The target is a sigma subunit of RNA polymerase from Eubacteriales, or possibly one domain of it. Its binding site is almost entirely helical, with aliphatic and aromatic side chains lying among charged ones.

Target sequence: MKDVQIIELFWQRDETALLEVENKYANYCFAIAWKILMSKEDSEECVNDTWLAAWNTIPPKRPSILSSFLGRITRNFAISNLRKKYAAKRADMYINNMNDILREVEILNQQTIHSLEHEEAEEELVRLLNEFLETLKERDRDIFLRRYWHMDSMEELAKRHDLSESAVKANLFRTRKKLEKIMRKEKYLK

The starting design is an 85-residue minibinder: SSDESLFNIIKPYFGEHGKLVELAKEGKLSEEDFEEVKDEVSAVYPNGKERAIEAYKNGDKETLVKLLIKAAIKKFILNAFILDN

Here is the predicted structure of the unmutated complex.
Amino acid sequence: MKDVQIIELFWQRDETALLEVENKYANYCFAIAWKILMSKEDSEECVNDTWLAAWNTIPPKRPSILSSFLGRITRNFAISNLRKKYAAKRADMYINNMNDILREVEILNQQTIHSLEHEEAEEELVRLLNEFLETLKERDRDIFLRRYWHMDSMEELAKRHDLSESAVKANLFRTRKKLEKIMRKEKYLK
Amino acid sequence: SSDESLFNIIKPYFGEHGKLVELAKEGKLSEEDFEEVKDEVSAVYPNGKERAIEAYKNGDKETLVKLLIKAAIKKFILNAFILDN
């Protein structure tokens, strides 16, 4: 379902909006929370809180970019949870490590977005992606494209390719690392 | 071109984005379809909405297709580095 259609379901107060946004964006929001919290239960809670917050703010909000809107909400919940967790502990080392983790997550997000904003870099990036995708075995390419373009779940990919979910995760991890290496070599990532 | 080669590789996976790209190529974007084009492009470009409006007014199909493909690529890269990491 298109984002604009999901937003209209929120405006109509149709509760299927919550199902549609969860189906489309749960994995995206979970990844954001996970990078901050490194806790499955806390990350799942942040994702569920994101749906409720979206329900209570759309309307009157009409986000131009639904994914960015949901991601910011999830991030804010995750940061709030993290601050509570570390406020309950008395360790300067935990506070310093937490500031480093937050800084790294912010830098990574900004570096990825910043690198993609340059038009000359975009033309070179298209060429690199084309070459990268052509180097992959057909199965690896299908898994990668379906995961990150279609947002297919690990379960759907496992069934499609007669693999375990663990094998799909390992495959995606290796393929992501190949892409990351190419992007670091070409200075798109630090 | 490199844009066309990448499009052929990813076309089977496009879903709703593929429909917008095809409509843009054919000059068949309705005003409703163009509202979605503006949303997708403004997500990833400074002044993306304005660039899309100018291209649409002028019938500049090539610019609309390029903007949509680049927007999809930026989303794909962001997903690859954030979604499962």

The binder meets the site mainly through its first and fifth helices. All structures and binding outcomes here are predictions, with no measured affinity behind them.

## Variant 1: F14L

Binder F14, in helix 1, rests against target W149. In silico, F14L should raise affinity for the target. Leucine keeps that contact and adds a backbone hydrogen bond to W149 as the binder shifts. The smaller side chain may let the backbone settle closer. This variant becomes the running best.

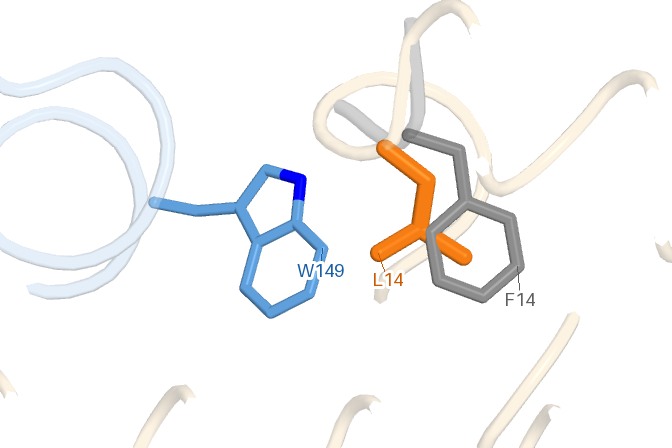
F14L beside target W149, with the old side chain gray, the new one orange and target residues blue. Each close-up shows one of several predicted models, with close polar atoms joined by dashes; the text goes by what most predictions agree on, which may be fewer bonds.

## Variant 2: L78K and N85K

Binder L78, in helix 5, grazes target R75, while the terminal N85 makes a backbone hydrogen bond to target K35. The predicted effect of the two lysines on binding, judged against the running best, is a reduction. K85 forms a salt bridge with target E180, but K78 finds no stable partner, and binder I82 leaves target K35. The new charge pair apparently cannot offset the losses, though either swap could be responsible.

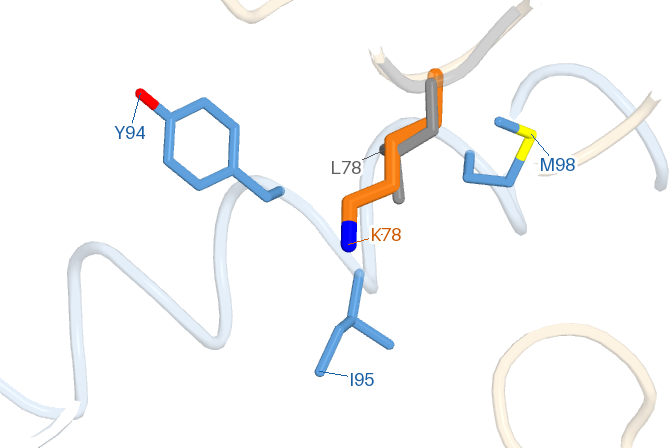
L78K, with target Y94, I95 and M98.

## Variant 3: Y13F and L83F

Binder Y13, in helix 1, hydrogen-bonds to target D142 and lies against L145, R146, W149 and H150. Binder L83, in helix 5, touches target Y28, I32, R147, Y148 and M151. Predicted engagement of the target by the Y13F, L83F variant wanes sharply. No reliable bound arrangement emerges. Loss of the tyrosine hydroxyl and crowding at position 83 are both plausible causes.

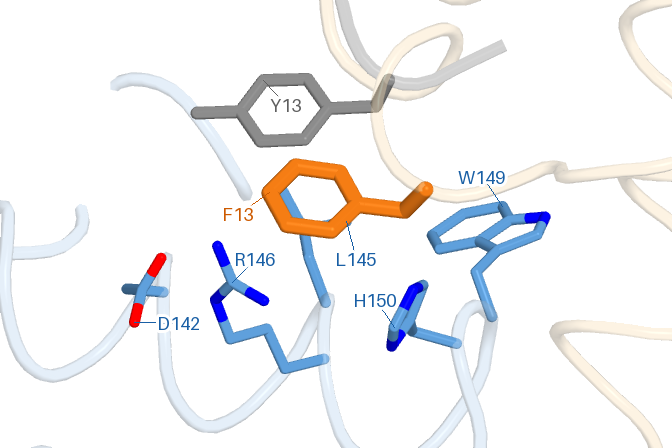
Y13F, with target D142, L145, R146, W149 and H150.

## Variant 4: F76Y

Binder F76, in helix 5, sits among target F144, L145, Y148 and W149. Given F76Y, binding is expected to be greatly diminished. Tyrosine loses contact with F144 while keeping the other neighbors. Its hydroxyl probably fits poorly in this nonpolar pocket, where it would shed water without gaining a hydrogen bond.

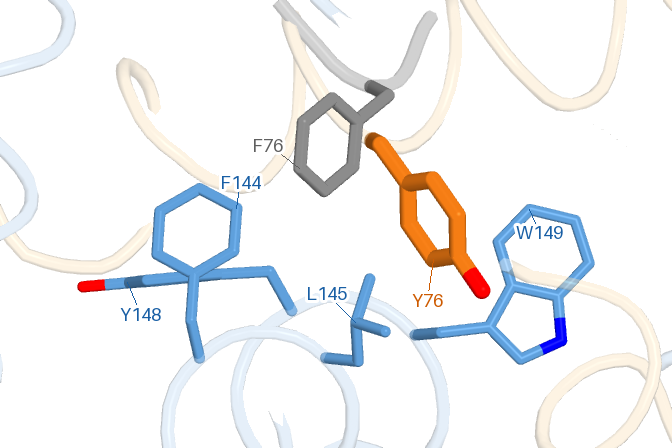
F76Y, with target F144, L145, Y148 and W149.

## Variant 5: I77M

Methionine replaces binder I77, which contacts target L125, L129 and M183 from helix 5. The binder's modelled hold on the target is looser. M77 only brushes M183, suggesting that branched isoleucine fills this patch better than a flexible chain of similar size.

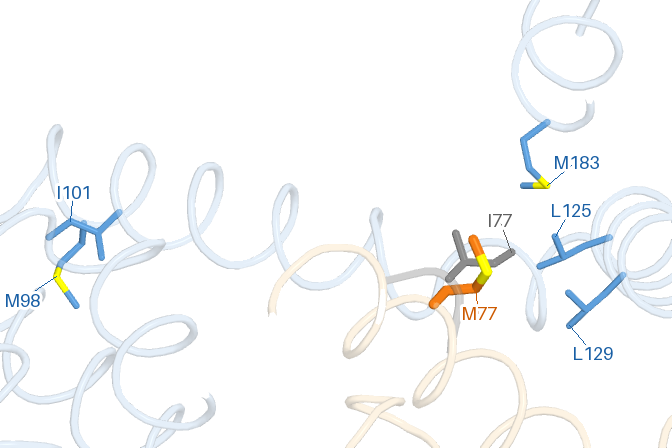
I77M, with target M98, I101, L125, L129 and M183.

## Variant 6: D3F and L83A

Binder D3, early in helix 1, lies near the like charge of target E123, while binder L83 occupies the patch around target Y148 and M151. Under D3F and L83A, predicted binding is better. F3 lies against target E122 and V126, A83 just reaches target K35, and the binder shifts. Trading charge repulsion for nonpolar contact probably helps, although the smaller residue at 83 may also contribute. Both swaps join F14L in the running best.

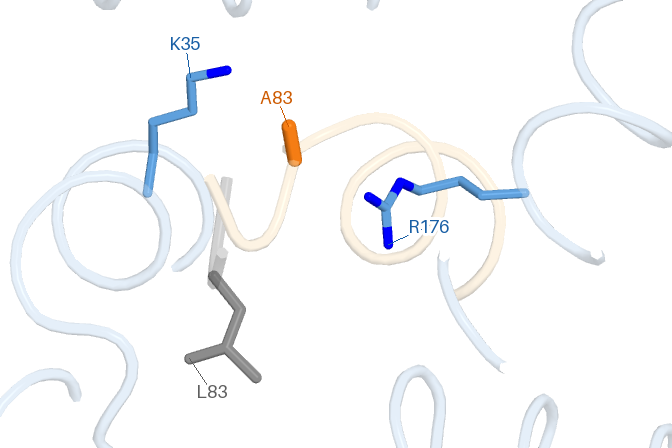
L83A, with target K35 and R176.

## Variant 7: F76Y

In the updated running best, binder F76 still contacts target F144, L145, Y148 and W149. By computation, F76Y should greatly lower affinity. The binder moves, and tyrosine retains only W149. A large penalty in both backgrounds supports the inference that the pocket does not accommodate the hydroxyl.

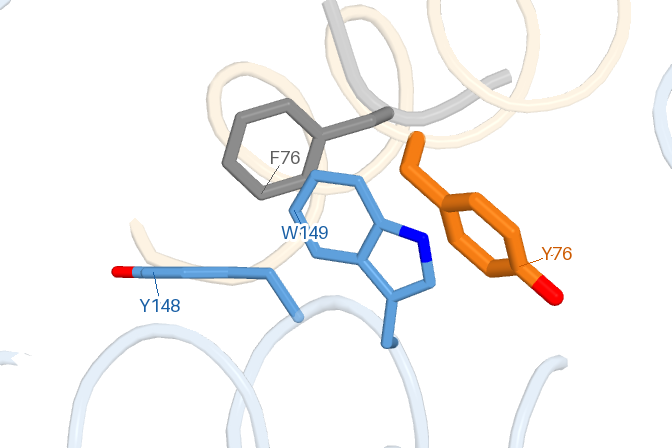
F76Y, with target Y148 and W149.

## Variant 8: F3E

Binder F3 leans on target E122 and V126. The computed effect of F3E is a reduction in binding. Glutamate keeps V126 but loses E122, and it returns a negative charge to the neighborhood of target E122 and E123. This suggests that phenylalanine contributes to the gain in variant 6, without settling the role of L83A.

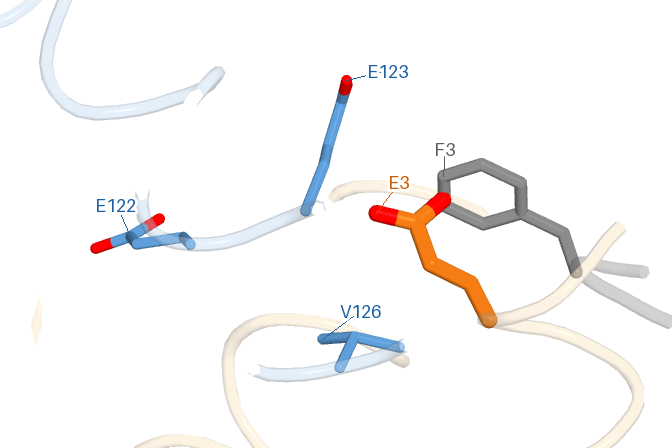
F3E, with target E122, E123 and V126.

## Variant 9: P46H

Binder P46, in a loop, shares a backbone hydrogen bond with target M1. Modelled engagement by the P46H variant wanes. Histidine touches target E106 instead, and nearby binder S42 and A43 lose target N23. The rigid proline may hold the loop in a useful shape.

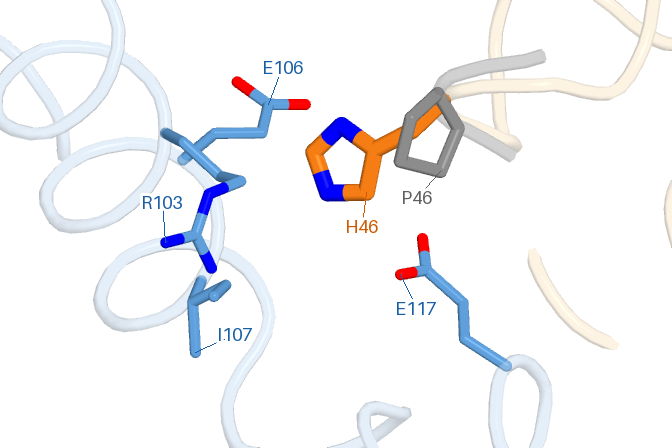
P46H, with target R103, E106, I107 and E117.

## Variant 10: K74Y and I82G

In helix 5, binder K74 hydrogen-bonds to target N109 and touches T112 and I113, while binder I82 meets target A31, K35 and V105. Given K74Y and I82G, much weaker binding is expected. Y74 keeps only I113, and G82 has no lasting contact. Glycine removes a nonpolar side chain and tends to destabilize helices, but its cost cannot be separated from that of losing the lysine.

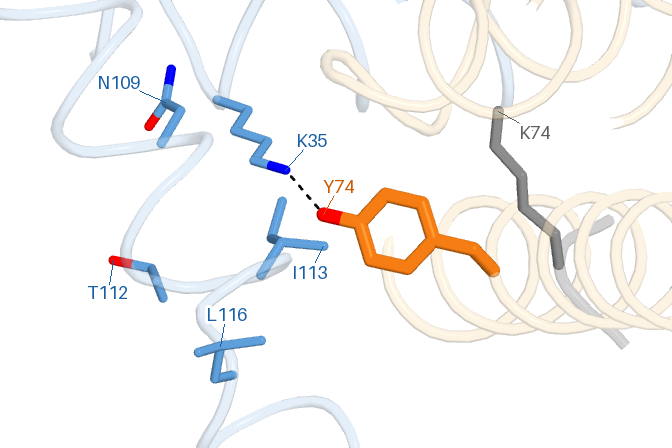
K74Y, with target K35, N109, T112, I113 and L116.

## Variant 11: I73A

Alanine replaces binder I73, which presses against target L116 and L129 from helix 5. The predicted hold on the target is far tighter. A73 contacts target V126 as the binder resettles; binder S2 now reaches target R127, and binder S5 hydrogen-bonds to target N130. Isoleucine may be too bulky here, keeping the helices from seating well. I73A is carried into the running best.

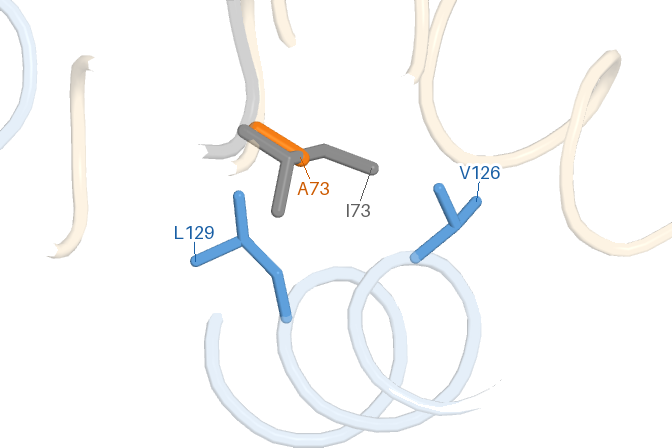
I73A, with target V126 and L129.

## Variant 12: S2W

Binder S2, at the start of helix 1, touches target R127. Under S2W, computed binding is essentially unaffected. Tryptophan spreads over target R127, N130 and E131, while binder S5 loses its hydrogen bond to target E134. Covering more of this polar surface seems to bring no net benefit, and the running best keeps serine.

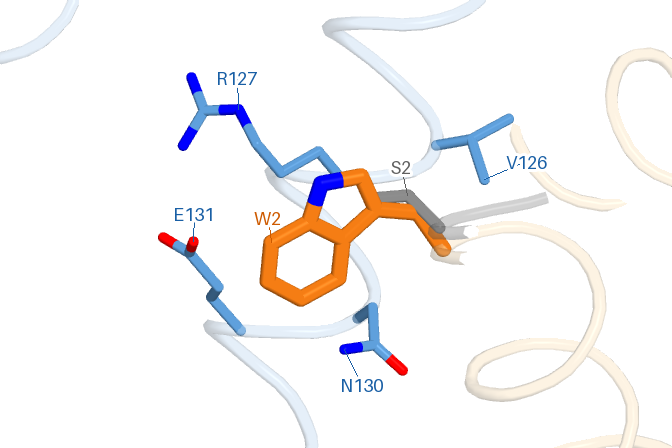
S2W, with target V126, R127, N130 and E131.

## Variant 13: L14R and F76N

Binder L14 and F76 both touch target W149, and F76 also meets target L129, L145 and Y148. In silico, L14R with F76N should lower affinity substantially. The binder can no longer be placed with confidence. Both swaps put polar groups against a nonpolar surface. The tyrosine variants make position 76 a likely cause, but the arginine may share the blame.

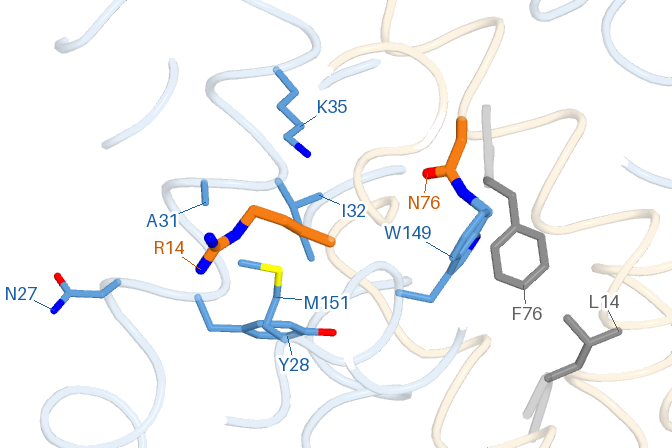
F76N and L14R, with target residues including Y28, I32, W149 and M151.

## Variant 14: E16D

Binder E16, in helix 2, has no persistent contact with the target. The predicted effect of E16D, judged against the running best, is about neutral. Although the binder shifts, aspartate likewise finds no partner. Shortening an unengaged side chain while keeping its charge probably matters little, and E16 stays.

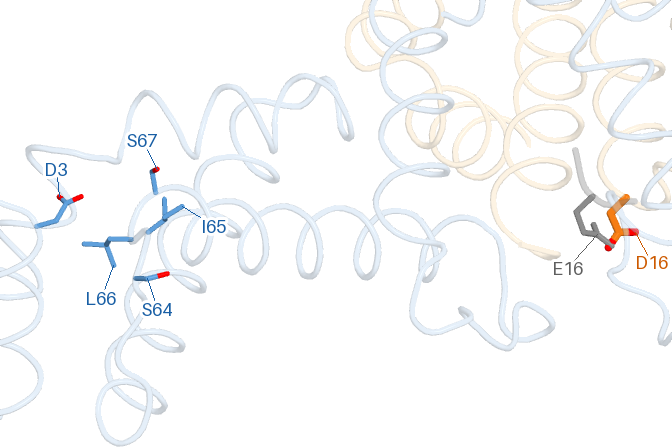
E16D, with target D3, S64, I65, L66 and S67.

## Variant 15: Y13G and A72I

Binder Y13 hydrogen-bonds to target D142 and lies along L145 and R146, while binder A72, in helix 5, touches target W149. Given Y13G and A72I, binding is expected to be greatly diminished. G13 retains only a backbone hydrogen bond to target H150, and I72 still touches W149. Binder S5 also loses its hydrogen bonds to target N130 and E134. Removing the tyrosine plausibly unseats helix 1, though added bulk at 72 could also matter.

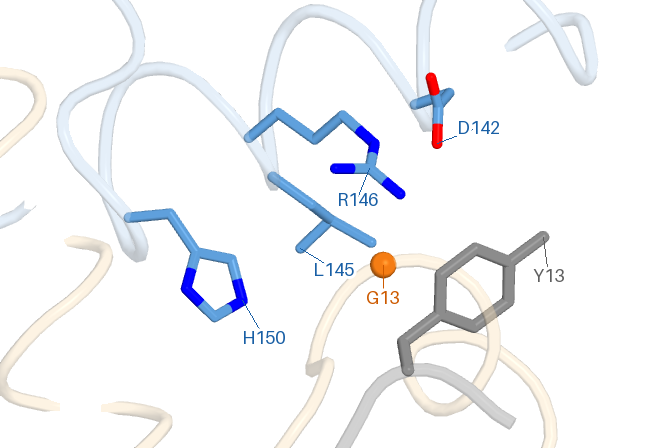
Y13G, with target D142, L145, R146 and H150.

## The final design and the target's preferences

The best design overall is variant 11, which carries D3F, L83A, F14L and I73A and is predicted to bind far better than the start.

Final sequence: SSFESLFNIIKPYLGEHGKLVELAKEGKLSEEDFEEVKDEVSAVYPNGKERAIEAYKNGDKETLVKLLIKAAAKKFILNAFIADN

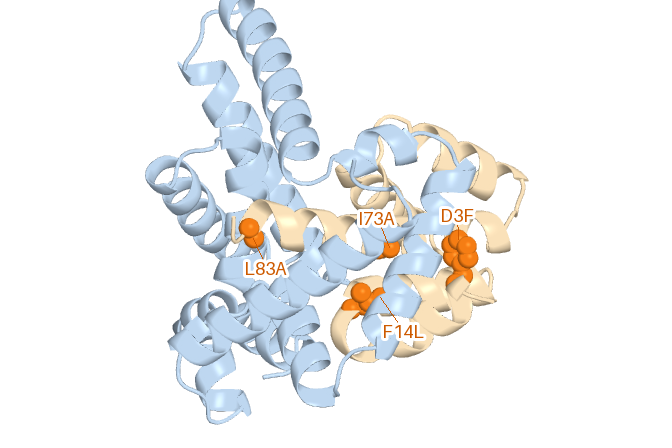
The final complex, with the target pale blue, the binder pale orange and side chains that differ from the start as orange spheres.

The predictions favor a closely fitted nonpolar face on binder helix 5. Phenylalanine suits position 76, against target L129, L145, Y148 and W149. Branched isoleucine suits 77, against target L125, L179 and M183, and small alanine suits 73, beside target V126. Farther along, binder F81 meets target L179 and M183, and binder D84 forms salt bridges with target R147 and R176, although no variant tests these two positions.

On helix 1, the predictions favor phenylalanine over an acidic residue at 3, and leucine over phenylalanine at 14. Tyrosine at 13, hydrogen-bonded to target D142, appears worth keeping, and alanine is acceptable at 83 in helix 5, but the evidence for both comes only from paired swaps. Proline is preferred to histidine at loop position 46.

The choices predicted to weaken binding include a polar group at 76, methionine at 77, the bulk of isoleucine at 73 and a negative charge at 3. Glycine in place of a contacting helical residue also warrants caution. Across these variants, modelled binding seems to depend more on how well a side chain fits than on how large it is.